# Editing a minibinder against urease accessory protein UreF

The target is urease accessory protein UreF from Alkalilimnicola ehrlichii, and the binder is an 88-residue minibinder.

Target sequence, which may be one domain of the protein: MSTETNPGLAQRRLWQLISPTLPIGAYSYSAGLEYAVEAGWLRNADAVADWLQGQLHHALAPVDIPALARLHAAWQSDDAVAVHYWSQWLRACRETKELREEDRHVGQALARLLRDLDLPEAAPWVDDPIAGWPTLYALAVARWAIPLETAAEAYLWAWCENQVSAAIKLVPLGQTAGQRLLLEMAEPVGEAARQGLALEDEEMGGGLPGVALASSLHETQYSRLFRS

Starting binder: MSERFLESVIKMSKWQLQILIAYYERLQRELAALEAQAGSGSGEIQRQIRETKEELEFTAFLIAGYRKWIVRLKAELAEARRRNGRPN

A model of the two together, with the target as the first chain:
Amino acid sequence: MSTETNPGLAQRRLWQLISPTLPIGAYSYSAGLEYAVEAGWLRNADAVADWLQGQLHHALAPVDIPALARLHAAWQSDDAVAVHYWSQWLRACRETKELREEDRHVGQALARLLRDLDLPEAAPWVDDPIAGWPTLYALAVARWAIPLETAAEAYLWAWCENQVSAAIKLVPLGQTAGQRLLLEMAEPVGEAARQGLALEDEEMGGGLPGVALASSLHETQYSRLFRS
Amino acid sequence: MSERFLESVIKMSKWQLQILIAYYERLQRELAALEAQAGSGSGEIQRQIRETKEELEFTAFLIAGYRKWIVRLKAELAEARRRNGRPN
């Protein structure tokens, strides 16, 4: 019997998927966090908490979470066109080349792992330039029958853990202060996941300029930036 | 939209704007270094020059977009504050 008939097994597979020990490299702290610390914006745990909540509600909930929902539905219906569409949409939403490369590197590493764990749909993504973490995470969620809401919360939680781990080193913070941050983020994580899962296509991106540009480039393909 | 929400998104947008400005400046330095190598005749160097110029254009567009977005958000915040400050 598969994970579809055993919710506890699906939960344990989710725990494996978001584990910091997963052999895909760190889905690490962002260049944004490093810059914010160097700029003197994040001097203590309270400033980090404000930054994390802002990112959850204004950067991840309107972008990553609604795209995760669409990717998940596309994987469940075996709609390869939709999987590629939302993968390209997400890649275009990554506003620097480092963010695009980090997402691709981690996504391709997850594709290799999932292929080796007997998810053959991952194999074409191992070398695909539009691979990203959310795309392959959604594949695992779909095939292991992990409930989407739970997976969305776990996605944001794993992101928070990575950010707090970076903040401990960079600000710096004590280990206990890091744990207090995670306790504090537990409710915002759930709230941000619900916010993002409720978005209609027209609401995705929340008005952010990078998303508007990405949507425009995706629709036209022959934008001014690609004309010869 | 509440005042607290608007204040939060403005703060985050200003942070992202500064990140993009720093990124733009780094890309300019990268382009200068690549152009110093253009005399080699390398097709790989020419490809990197083209890609870096494209990235500069995208980043400039994003910077302009964030500036306009922040202006709109500040106007919304000012409107929200007027509603909350009215007598009665």

All structures and outcomes here are computed rather than measured, with the effect of each edit judged by how a structure predictor rates the interface.

The starting design meets the target with two helices. Along the first, binder Phe5, Ser8, Val9 and Met12 gather around target His58. Binder Trp15, Gln18, Ile19 and Ala22 then cross an aromatic patch made of target Tyr35, Trp41 and Trp51, while binder Tyr23, Arg26 and Glu30 reach the region of target Lys97 and Glu98.

On the second helix, binder Glu55 pairs with target Arg100, and binder Phe58 and Phe61 lean on target Leu213. Binder Leu62 and Tyr66 meet target Glu95, and binder Trp69 lies against target Gly207 and Pro209. Every edit below changes a binder residue.

## 1. Leu62Asn

Binder Leu62, on the second helix, rests against Glu95 in a target loop. This trial substitutes asparagine, which is similar in size but polar.

The variant is predicted to bind far worse, and the edit is dropped. The model can no longer place the binder reliably, so there are no new contacts to trust. A likely reason is that this position needs a nonpolar side chain: sheltering an amide from water is costly unless it finds hydrogen-bond partners.

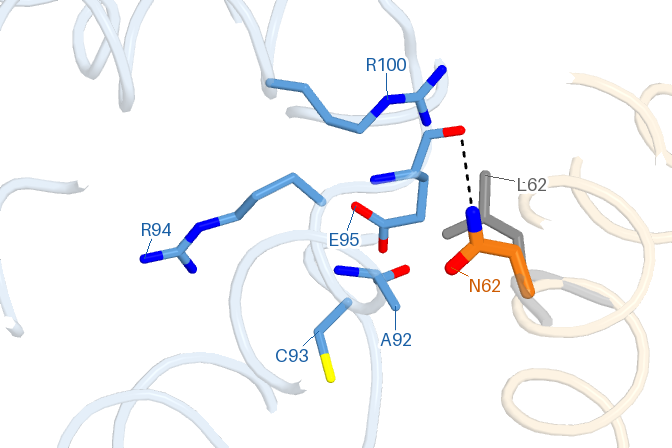
Leu62Asn near target Arg94, Glu95 and Arg100, with the old binder laid onto the new pose, the old side chain in gray, the new one in orange and target residues in blue. Here and below, any dashes link polar atoms that lie close in one sampled model; the discussion ignores those that don't recur across predictions.

## 2. Tyr66Trp

Binder Tyr66 hydrogen-bonds to target Glu95 and lies against both that residue and target Pro209. Tryptophan brings a larger ring system.

The modelled interaction is essentially unchanged, so tyrosine stays. Trp66 preserves these contacts and also reaches target Leu208. Its ring NH can probably stand in for the tyrosine hydroxyl as a donor, while the extra surface brings no evident gain.

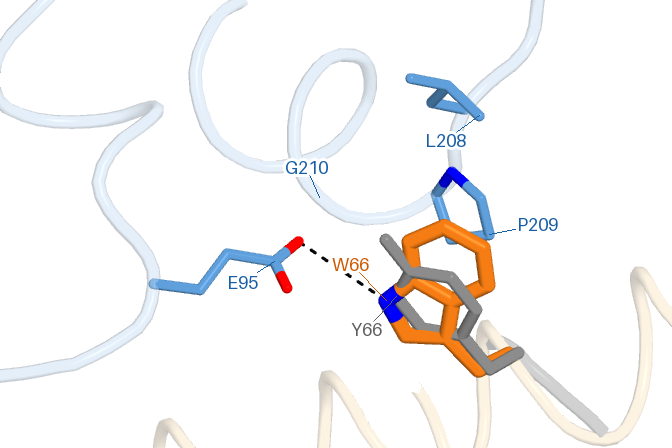
Tyr66Trp beside target Glu95, Leu208 and Pro209.

## 3. Glu30Tyr

Far along the first helix, binder Glu30 forms a salt bridge with target Lys97. The edit trades its charge for an aromatic ring.

This design scores level with the starting one and is not kept. Tyr30 finds no stable partner on the target, and the salt bridge from binder Arg26 to target Glu98 also disappears. These charge pairs seem to contribute little, as is common where water competes for them, though new packing elsewhere on the helix could mask a loss.

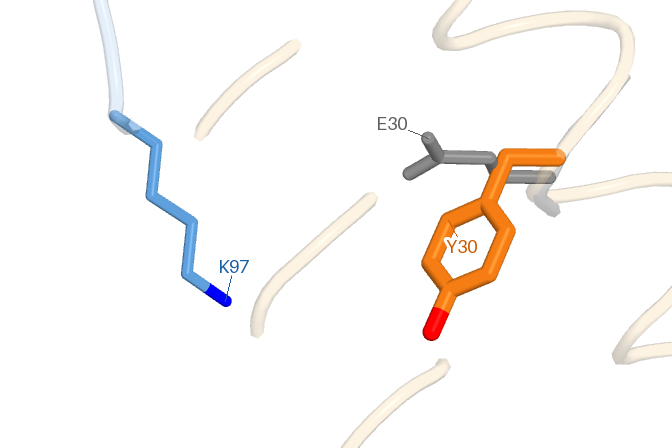
Glu30Tyr and target Lys97.

## 4. Leu62Thr

Binder Leu62, in contact with target Glu95, now becomes threonine, a smaller, branched residue with a hydroxyl.

The edit is expected to hurt, although the result is uncertain, and leucine remains. Thr62 only grazes target Glu95, Pro209, Gly210, Leu213 and Arg224. It may be too short and polar to fill the space, an explanation consistent with the asparagine result.

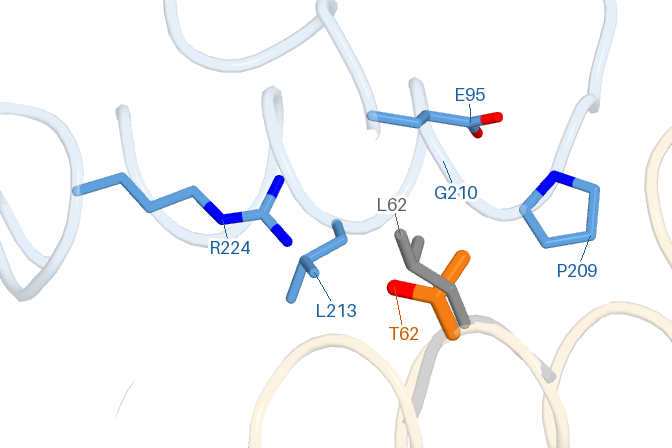
Leu62Thr among target Glu95, Pro209, Gly210, Leu213 and Arg224.

## 5. Tyr66Met

Flexible, nonpolar methionine replaces binder Tyr66, which touches target Pro209 and both packs against and hydrogen-bonds to target Glu95.

The modelled interaction gets weaker, so the edit is discarded. Met66 still touches target Pro209 but lets go of target Glu95, which also loses its hydrogen bond from binder Gln16. Taken with the tryptophan result, this suggests that position 66 needs a ring bearing a hydrogen-bond donor. Methionine lacks both features, so their contributions cannot be separated.

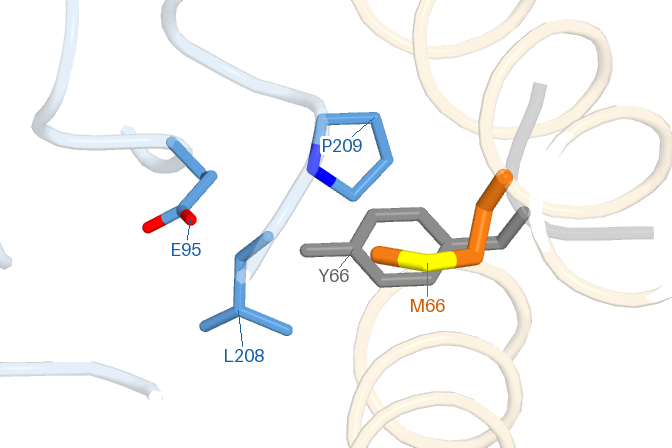
Tyr66Met with target Glu95, Leu208 and Pro209.

## 6. Trp15Ile

Binder Trp15, in the middle of the first helix, sits against target Trp41 and Trp51. Isoleucine keeps the position hydrophobic with much less bulk.

The variant scores below the starting design and is set aside. Ile15 touches both target tryptophans, but binder Ala22 loses target Tyr35 and binder Phe61 loses target Leu213. Perhaps a short side chain that branches next to the backbone fits these rings less well and shifts how the binder sits.

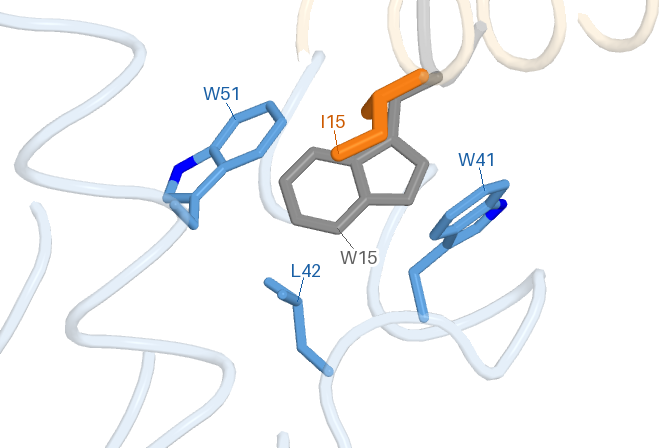
Trp15Ile next to target Trp41, Leu42 and Trp51.

## 7. Leu62Ile

Here binder Leu62, the neighbor of target Glu95, changes to its isomer isoleucine.

Predicted binding holds steady, and the starting design remains the best design so far. Ile62 rests on target Leu213 instead of target Glu95. Set beside asparagine and threonine, this suggests that nonpolar bulk matters more at this position than exact shape.

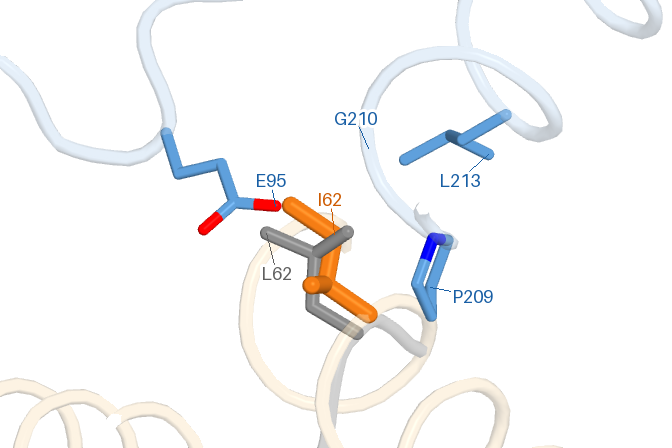
Leu62Ile with target Glu95, Pro209, Gly210 and Leu213.

## 8. Phe5Tyr

Near the start of the first helix, binder Phe5 lies against target His58. Tyrosine adds a hydroxyl to its ring.

The modelled interaction gets stronger, and Phe5Tyr is carried forward. Tyr5 lies against the same histidine, with no new hydrogen bond evident, so the contacts do not explain the gain. A more polar ring may simply suit this end of the interface.

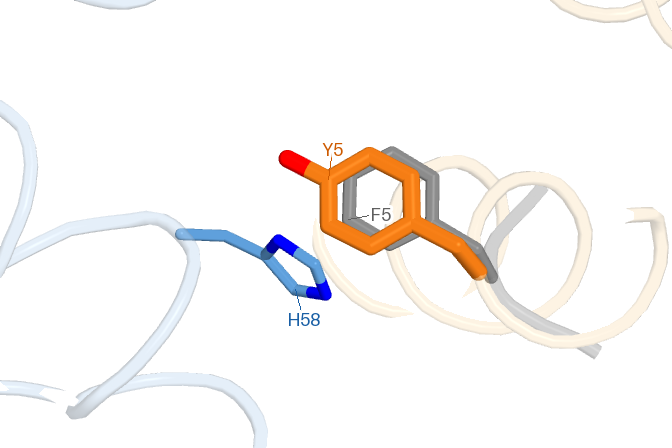
Phe5Tyr beside target His58.

## 9. Trp15Gln/Gln18Phe

Binder Trp15 touches target Trp41 and Trp51, and binder Gln18, one turn along, also touches target Trp41. This pair of edits swaps which position is aromatic and which is polar.

The result scores about the same as the best design so far, and neither edit is kept. Gln15 meets both target tryptophans, and Phe18 meets target Trp41. The new ring might compensate for the lost one, or both positions might be tolerant; this trial alone cannot say.

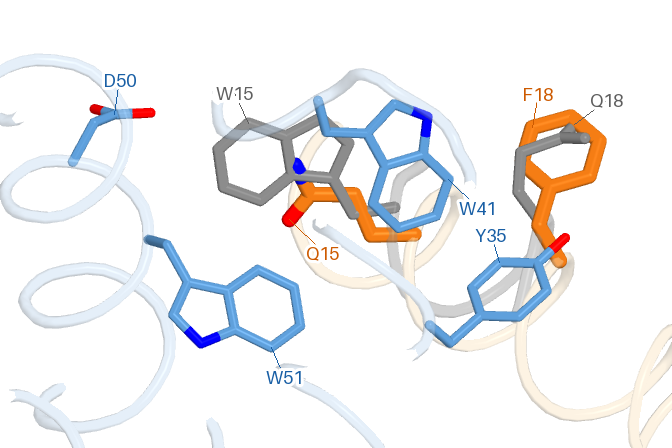
Trp15Gln/Gln18Phe facing target Tyr35, Trp41, Asp50 and Trp51.

## 10. Trp15Gln/Gln18Glu

The same binder residues, Trp15 and Gln18, which share target Trp41 as a partner, now become glutamine and negatively charged glutamate.

Predicted binding shows little change, so the best design so far stands. Gln15 contacts target Trp41 and Trp51, while Glu18 stays against target Trp41. With no ring at either position the design fares just as well, which argues against compensation by phenylalanine in the previous trial.

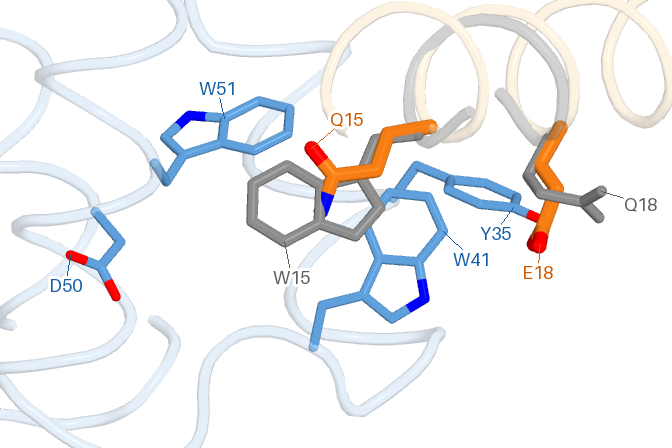
Trp15Gln/Gln18Glu facing target Tyr35, Trp41, Asp50 and Trp51.

## 11. Trp15Gln

This trial isolates the glutamine edit at binder Trp15, whose ring lies against target Trp41 and Trp51.

The edit is expected neither to help nor to hurt, and tryptophan is retained. Gln15 keeps target Trp41 but loses target Trp51. The loss of the ring is therefore unlikely to explain the isoleucine result by itself. Glutamine is unbranched near the backbone and comfortable in helices, which may be the difference, although isoleucine was tested without Phe5Tyr.

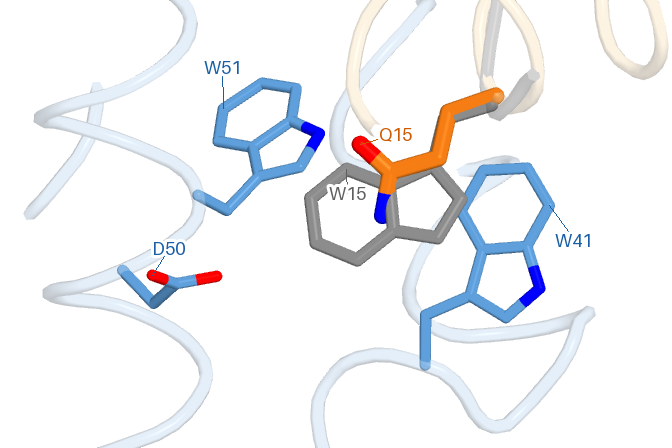
Trp15Gln with target Trp41, Asp50 and Trp51.

## 12. Met12Phe

In the best design so far, binder Met12 rests on Gly54 and His58 of a target helix. Phenylalanine replaces its flexible chain with a rigid ring.

The new design is predicted to bind better, and Met12Phe joins Phe5Tyr. Phe12 covers target Gln55, His58 and Ala59. Nearby, binder Gln16 moves its hydrogen bond from target Glu95 to target Gln55, and binder Trp15 gains contact with target Asp50. The flat ring plausibly fits this helix surface more closely, and the neighboring adjustments may contribute.

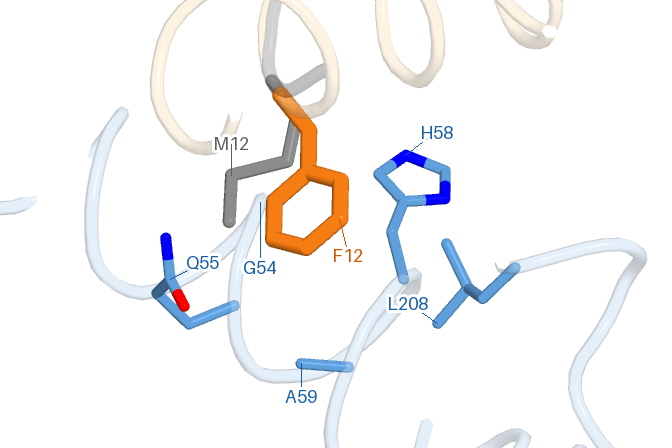
Met12Phe among target Gly54, Gln55, His58 and Ala59.

## 13. Val9Lys/Trp69Leu

Binder Val9 touches target His58, while binder Trp69 on the other helix now touches target Gly207. The first becomes a long, positively charged lysine and the second a smaller leucine.

Together the edits score slightly above the best design so far, and both are carried forward. Lys9 still lies against target His58, hydrogen-bonds to it through its own backbone, and also bonds to the backbone of target Gly206. Leu69 settles against target Leu208. Either the added hydrogen bonding or the leucine pairing could account for the small gain, since neither edit is tested alone.

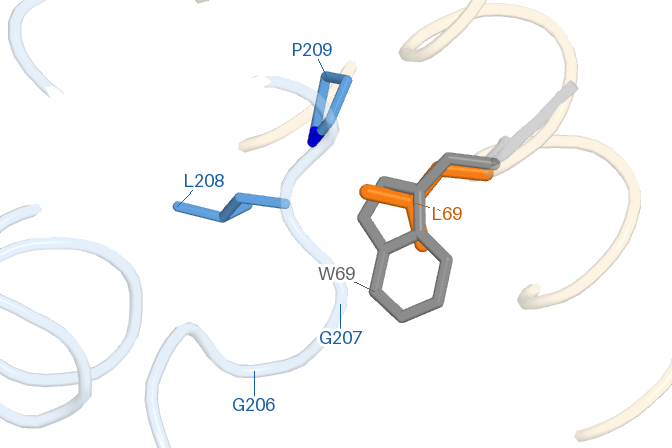
Trp69Leu beside target Gly206, Gly207, Leu208 and Pro209.

## 14. Phe58Arg

Binder Phe58, on the second helix, currently lies against target Glu95 and Leu213. Arginine puts a positive charge in place of its ring.

The modelled interaction stays about as strong, and the edit is not adopted. Arg58 hydrogen-bonds to the backbone of target Ala92 and Arg94, but comes close to the positive charge of target Arg100. The new bonds may roughly offset that repulsion and the lost packing.

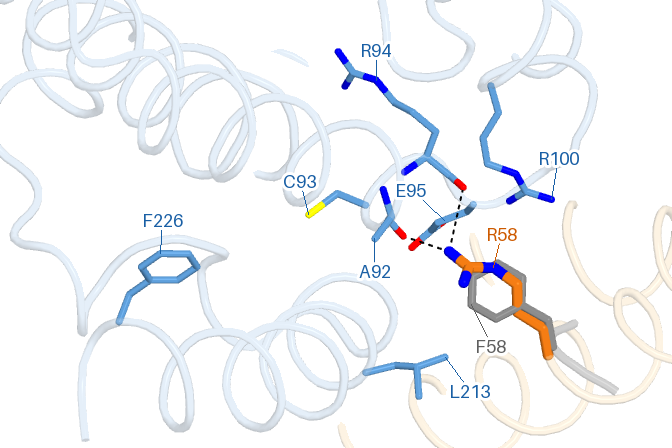
Phe58Arg among target Ala92, Arg94, Glu95, Arg100 and Leu213.

## The final design

The best design overall carries Phe5Tyr/Val9Lys/Met12Phe/Trp69Leu. It is predicted to bind far better than the starting design, and its interface is modelled with confidence.

Final binder: MSERYLESKIKFSKWQLQILIAYYERLQRELAALEAQAGSGSGEIQRQIRETKEELEFTAFLIAGYRKLIVRLKAELAEARRRNGRPN

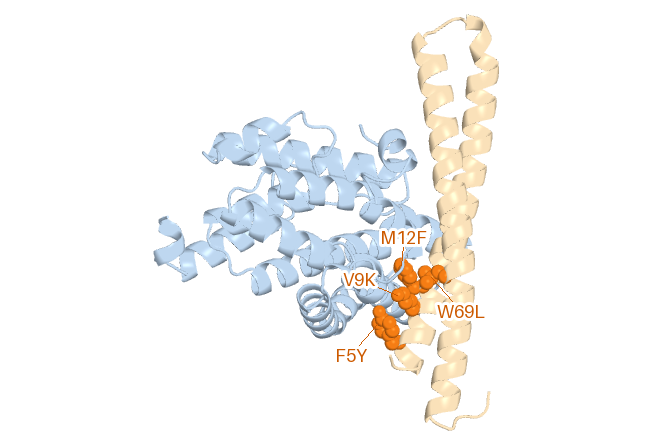
The whole final complex, with the target in pale blue, the binder in pale orange and the side chains of Phe5Tyr/Val9Lys/Met12Phe/Trp69Leu as orange spheres.

## What this target wants from a binder

The predictions favor aromatic side chains around target His58, specifically tyrosine at binder position 5 and phenylalanine at 12. Lysine at 9 and leucine at 69, taken as a pair, add a slight predicted benefit at the target loop containing Gly206 and Leu208.

Around target Glu95 and Pro209, they favor a leucine-sized nonpolar residue at binder position 62 and an aromatic hydrogen-bond donor, tyrosine or tryptophan, at 66. Binder positions 18, 30 and 58 tolerate the replacements tried, and position 15 accepts tryptophan or glutamine. The choices to avoid, by these predictions, are asparagine and probably threonine at 62, methionine at 66 and isoleucine at 15.